# Mutating a minibinder against a cyanovirin-N homolog

The binder covers a surface of loops and adjoining strands on the cyanovirin-N homolog from Tuber borchii, where nonpolar side chains lie among polar and charged groups.

Target sequence: MSYADSSRNAVLTNGGRTLRAECRNADGNWVTSELDLDTCIGNPNGFLGWGMQNFSHSSEDIKLEEGGRKLTCRPKTVDGGFRERQGIDLNRIQNVNGRLVFQ

The 91-residue starting binder: DELEKLSDKEKKKIAEKHSEEILEIVKKEFPDAKSSKYSIKVGKNGSLYLSTDKSVAFIMRNSIKGNEIEFTVFKEDKKGDNKQLDIKLKQ

All structures and binding effects here are computed, not measured, and may be mistaken. Each step mutates the incumbent, the best design so far. Residues are the binder's unless marked as the target's.

## Step 1: G43→L + Y49→I + N82→S

Q: Is this variant predicted to bind more strongly or more weakly than the start?

A: More weakly, so the start remains the incumbent. In strand 5, serine keeps N82's hydrogen bonds to the backbone of target L48 and G87 but loses target F47 and Q86, perhaps for lack of reach. I49 in strand 2 gives up target P44, and L43 in strand 1 finds no lasting partner. The mutations' separate effects are unknown.

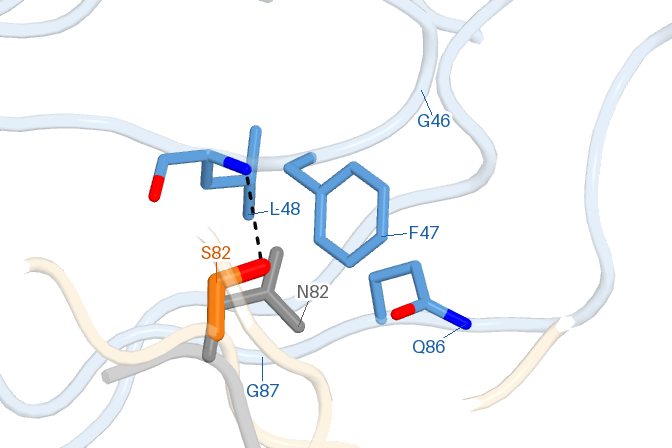
N82→S beside target F47, L48, Q86 and G87, with the old side chain gray, the new one orange and target residues blue. Dashes in these pictures mark polar contacts in a single prediction; the text goes by what most predictions agree on, which may be fewer bonds.

## Step 2: V42→M + R61→N + Q84→L

Q: Is this a predicted upgrade for binding?

A: No, it is a large downgrade, and the binder cannot be placed reliably. V42 and R61 had little or no contact, whereas Q84 in strand 5 lay against target W50 and hydrogen-bonded to its backbone. Leucine's side chain cannot form that bond, which may contribute.

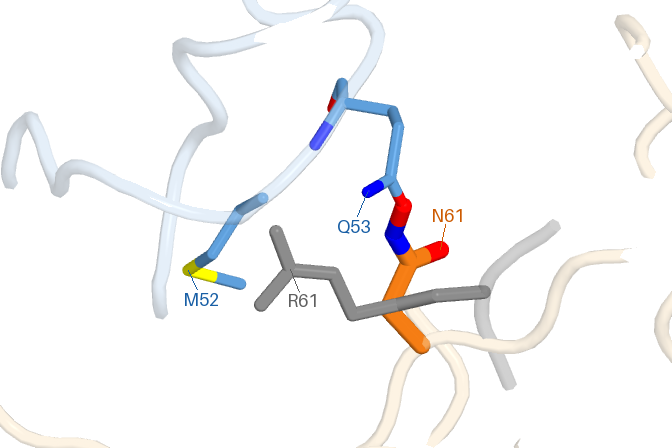
R61→N near target M52 and Q53, with the old binder overlaid on the new pose.

## Step 3: G43→L + Y49→I + I59→V

Q: What would you expect these mutations to do to binding?

A: An improvement is predicted, and this becomes the incumbent. I49 only grazes target N45, V59 in strand 3 leaves target M52, and L43 has no stable contact. K41's salt bridge to target D79 also goes. However, F58 now rests against target P44, N45 and F47. The smaller side chains at 49 and 59 may let the sheet settle differently, though no single mutation can be credited.

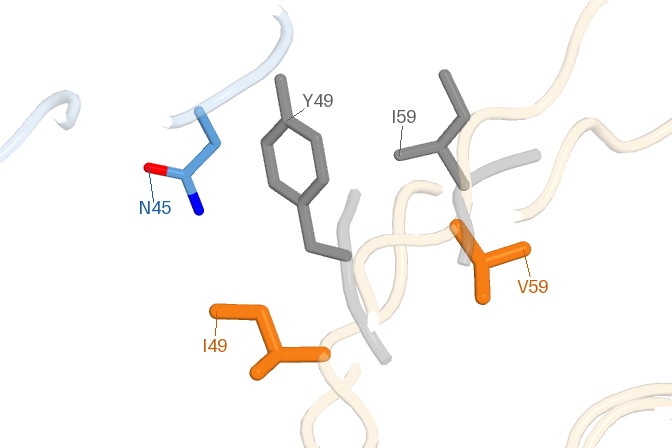
Y49→I and I59→V with target N45, the old binder overlaid on the new pose.

## Step 4: G80→N

Q: Is the modelled binding stronger or weaker than the incumbent's?

A: Stronger, and N80 is carried forward. Glycine in strand 5 offered only a backbone hydrogen bond with target G87. Asparagine keeps it, hydrogen-bonds to target E84 and the target R85 backbone, and leans on target Q86. A small amide, able to donate and accept hydrogen bonds, seems well suited to this polar stretch.

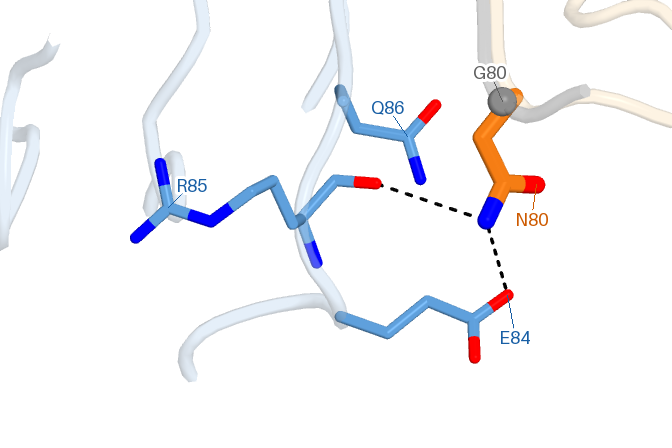
G80→N beside target E84, R85 and Q86.

## Step 5: L50→I + S55→T + K75→F

Q: Does the prediction make this an upgrade?

A: No, it is a sideways move and is not kept. Positions 50 and 55 stay out of contact, and position 75 in strand 4 only brushes target F47 with either side chain. Added packing by E76 and N82 brings no evident benefit.

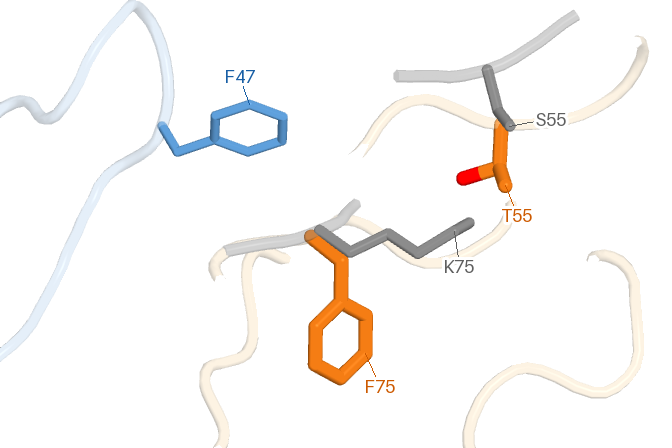
K75→F and S55→T with target F47.

## Step 6: A57→W

Q: If you tried this mutation, what would you anticipate?

A: A steep decline in predicted binding, with no dependable pose. A57 in strand 3 skims target F47 and sits between V56 and F58, which both lie against that ring. Tryptophan is probably too bulky here, disturbing either the interface or the binder's own fold.

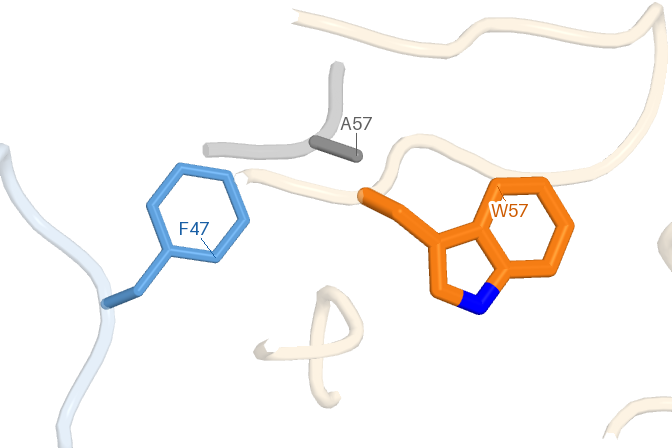
A57→W with target F47.

## Step 7: K5→L + N67→D + K75→F + K79→D

Q: Is this variant computed to be a stronger or weaker binder?

A: Stronger, and it takes over as incumbent. Loop positions 5, 67 and 79 make no lasting contact before or after, and F75 only grazes target F47. E76 gains packing against target F47 and Q86, while N80 loses its bond to target R85. The binder becomes more negative, but the contacts do not clearly explain the gain.

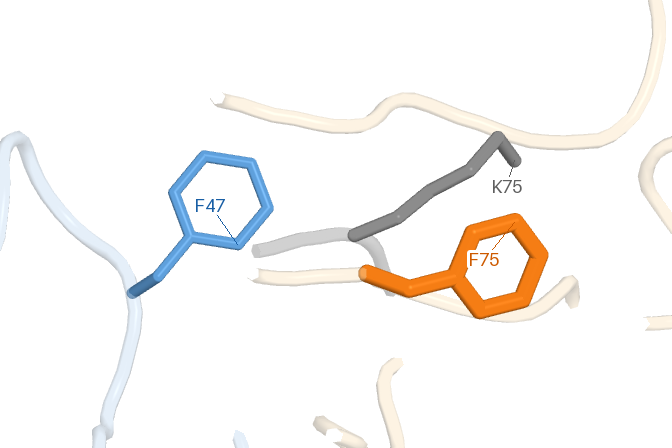
K75→F with target F47.

## Step 8: S39→K + S55→T + R61→I

Q: Is this an upgrade in modelled binding?

A: No, it is about level, and the incumbent stays. In strand 3, T55 gains contact with target F47 as V56 loses it, possibly an even trade. Positions 39 and 61 remain unengaged.

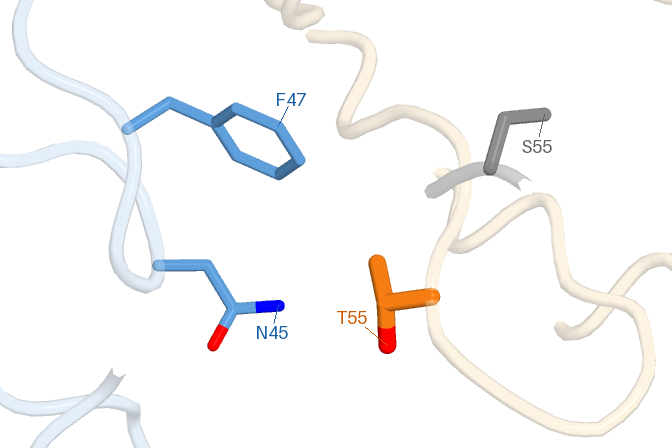
S55→T near target N45 and F47, with the old binder overlaid on the new pose.

## Step 9: V56→I + N80→K + D81→W + N82→S

Q: What outcome would you anticipate for binding?

A: A large predicted decline. I56 reaches target R83, and K80 forms a salt bridge with target E84. But W81 trades the salt bridge with target K70 for packing, and positions 80 and 82 both let go of target Q86. The new contacts apparently cannot replace strand 5's polar network.

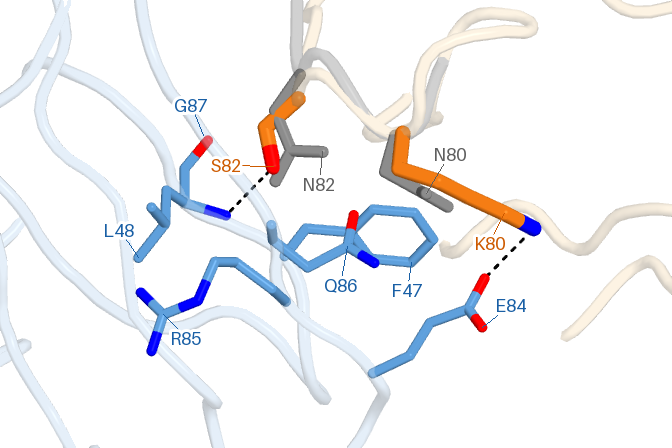
N82→S and N80→K with target F47, L48, E84, Q86 and G87.

## Step 10: V56→Q + A57→L + N80→W + Q84→L

Q: Is stronger or weaker binding expected?

A: Far weaker binding is predicted, and the pose is uncertain. V56 had offered a nonpolar surface to target F47, while the N80 and Q84 amides bonded to target E84 and W50, respectively. Losing these, or crowding position 57, could be responsible.

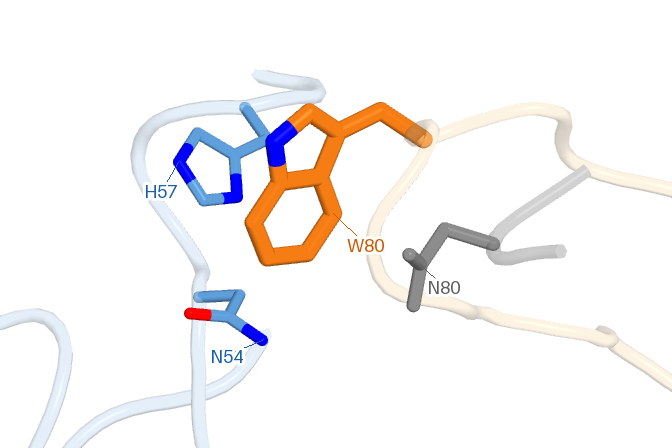
N80→W near target N54 and H57, with the old binder overlaid on the new pose.

## Step 11: K12→E + D81→N + N82→T

Q: Is this a computed upgrade over the incumbent?

A: No, it is a major downgrade. Neutral N81 reduces the salt bridge with target K70 to a hydrogen bond. T82 still meets target F47 and L48, but neither it nor E76 bonds to target Q86. These losses seem likelier causes than position 12, on the helix and out of contact.

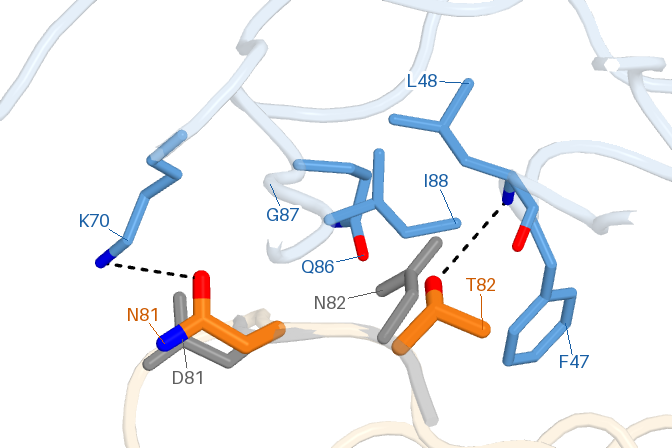
N82→T and D81→N with target F47, L48, K70 and Q86.

## Step 12: F58→Q + F74→H + F75→M

Q: How would you expect binding to respond?

A: It falls sharply in the prediction, leaving no trustworthy pose. F58 and strand 4's F74 together covered target P44 and F47, with F74 extending to target G49 and M52. More polar replacements probably suit this greasy patch poorly. F75 had only marginal contact.

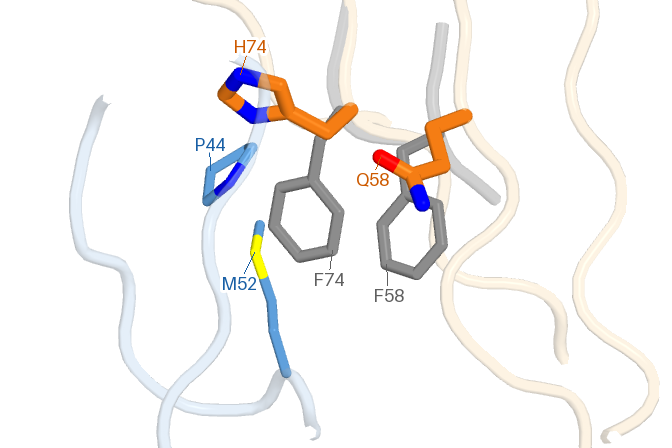
F74→H and F58→Q near target P44 and M52, with the old binder overlaid on the new pose.

## Step 13: I14→L + V56→D + N82→S + D86→E

Q: Is predicted binding stronger or weaker than the incumbent's?

A: Much weaker. D56 leaves target F47 and pairs with target R83, while E76 loses its own salt bridge to that arginine. Serine retains N82's contacts this time, and positions 14 and 86 have none. The charge at 56 may be disruptive, though its effect is not isolated.

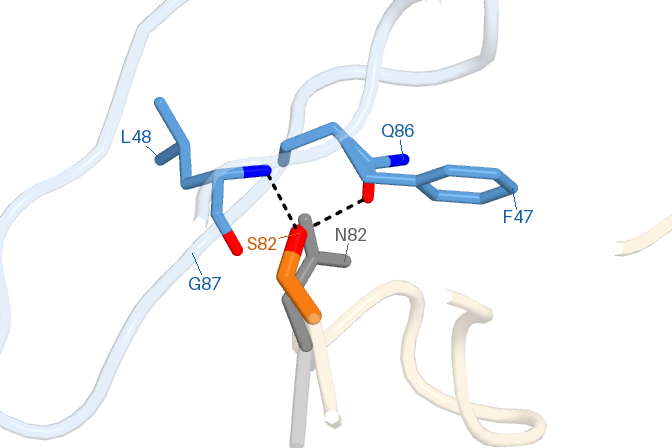
N82→S with target F47, L48, Q86 and G87.

## Step 14: F58→Y + F75→W + N82→T + Q84→W

Q: Do these mutations upgrade the expected binding?

A: No, they downgrade it heavily, and no reliable complex emerges. The N82 and Q84 amides, which bonded to target L48, Q86 and W50, are gone, and the rings near target F47 grow. Lost bonds and crowding are both plausible causes.

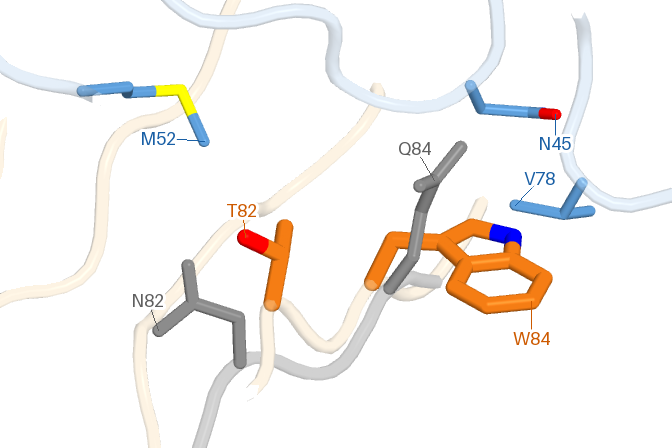
N82→T and Q84→W with target N45, M52 and V78, the old binder overlaid on the new pose.

## Step 15: E76→W

Q: What would you anticipate from this mutation alone?

A: A severe drop in computed binding, with the binder's placement in doubt. From strand 4, E76 formed a salt bridge with target R83, hydrogen-bonded to target Q86 and touched target F47. Despite the like charge of nearby target E84, this site appears to favor the carboxylate over a large neutral ring.

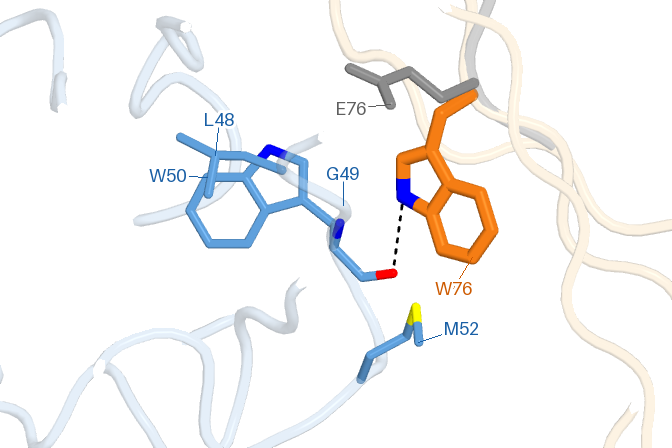
E76→W near target L48, G49, W50 and M52, with the old binder overlaid on the new pose.

## Step 16: M60→V + N80→G + N82→T

Q: Does the prediction make this a stronger or weaker binder?

A: Far weaker, without a settled pose. Glycine undoes the gain of step 4, threonine removes N82's amide, and valine in strand 3 may be too short to reach target M52 as M60 did. Any of these could contribute.

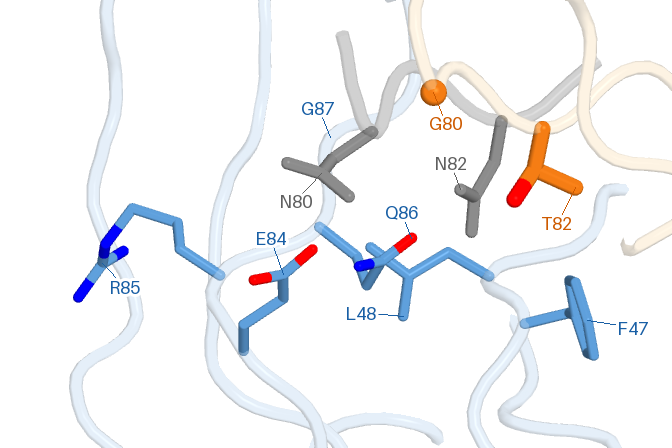
N82→T and N80→G with target F47, L48, E84, Q86 and G87.

## Step 17: F74→M + E76→D + N82→I

Q: Is this an upgrade for predicted binding?

A: No, it is a large downgrade, and the pose is unreliable. Methionine lacks the ring that F74 set against the target's nonpolar patch, aspartate may fall short of target R83, and isoleucine cannot make N82's side-chain hydrogen bonds. Their shares in the loss are unknown.

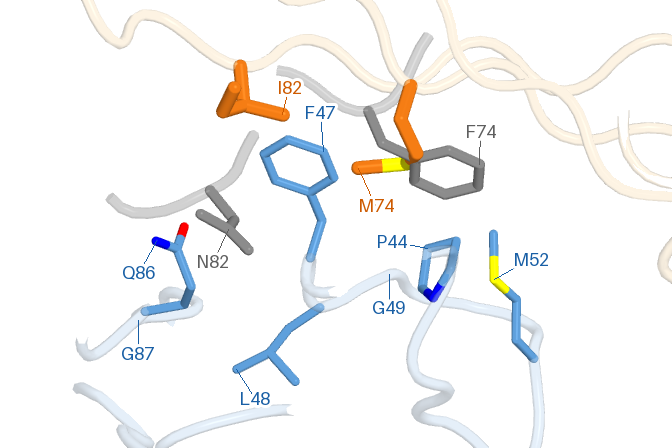
F74→M and N82→I with target P44, F47, L48, M52 and Q86.

## What this target wants from a binder

The best design comes from step 7 and is predicted to bind far better than the start. It carries K5→L + G43→L + Y49→I + I59→V + N67→D + K75→F + K79→D + G80→N.

Final sequence: DELELLSDKEKKKIAEKHSEEILEIVKKEFPDAKSSKYSIKVLKNGSLILSTDKSVAFVMRNSIKGDEIEFTVFFEDKDNDNKQLDIKLKQ

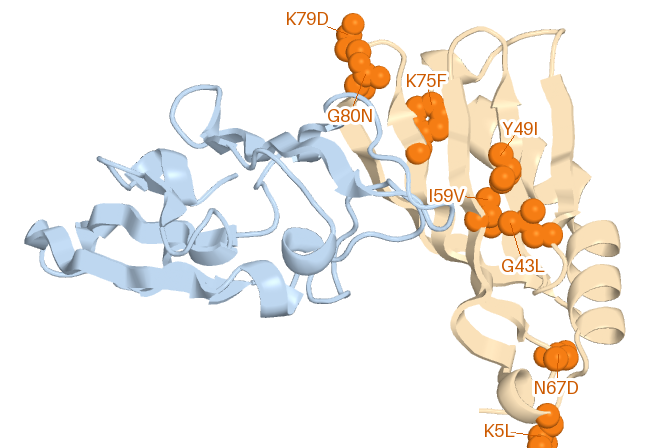
The final complex, with the target pale blue, the binder pale orange and side chains that differ from the start as orange spheres.

The predictions favor nonpolar cover for target P44, F47 and M52, supplied by the rings of F58 and F74 with V56 and M60 alongside. Next to this patch, strand 5 pairs with the backbone of target G87 and presents amides: N80 toward target E84, N82 toward target L48 and Q86, and Q84 toward target W50. The acids E76 and D81 meet target R83 and K70, respectively.

Single mutations give the clearest guidance, favoring asparagine over glycine at 80 and avoiding tryptophan at 57 or 76. Combined mutations suggest, less directly, avoiding polar residues at 56, 58 and 74 and preserving D81, N82 and Q84. Every variant that replaces N82 is predicted to bind more weakly, although each also carries other mutations.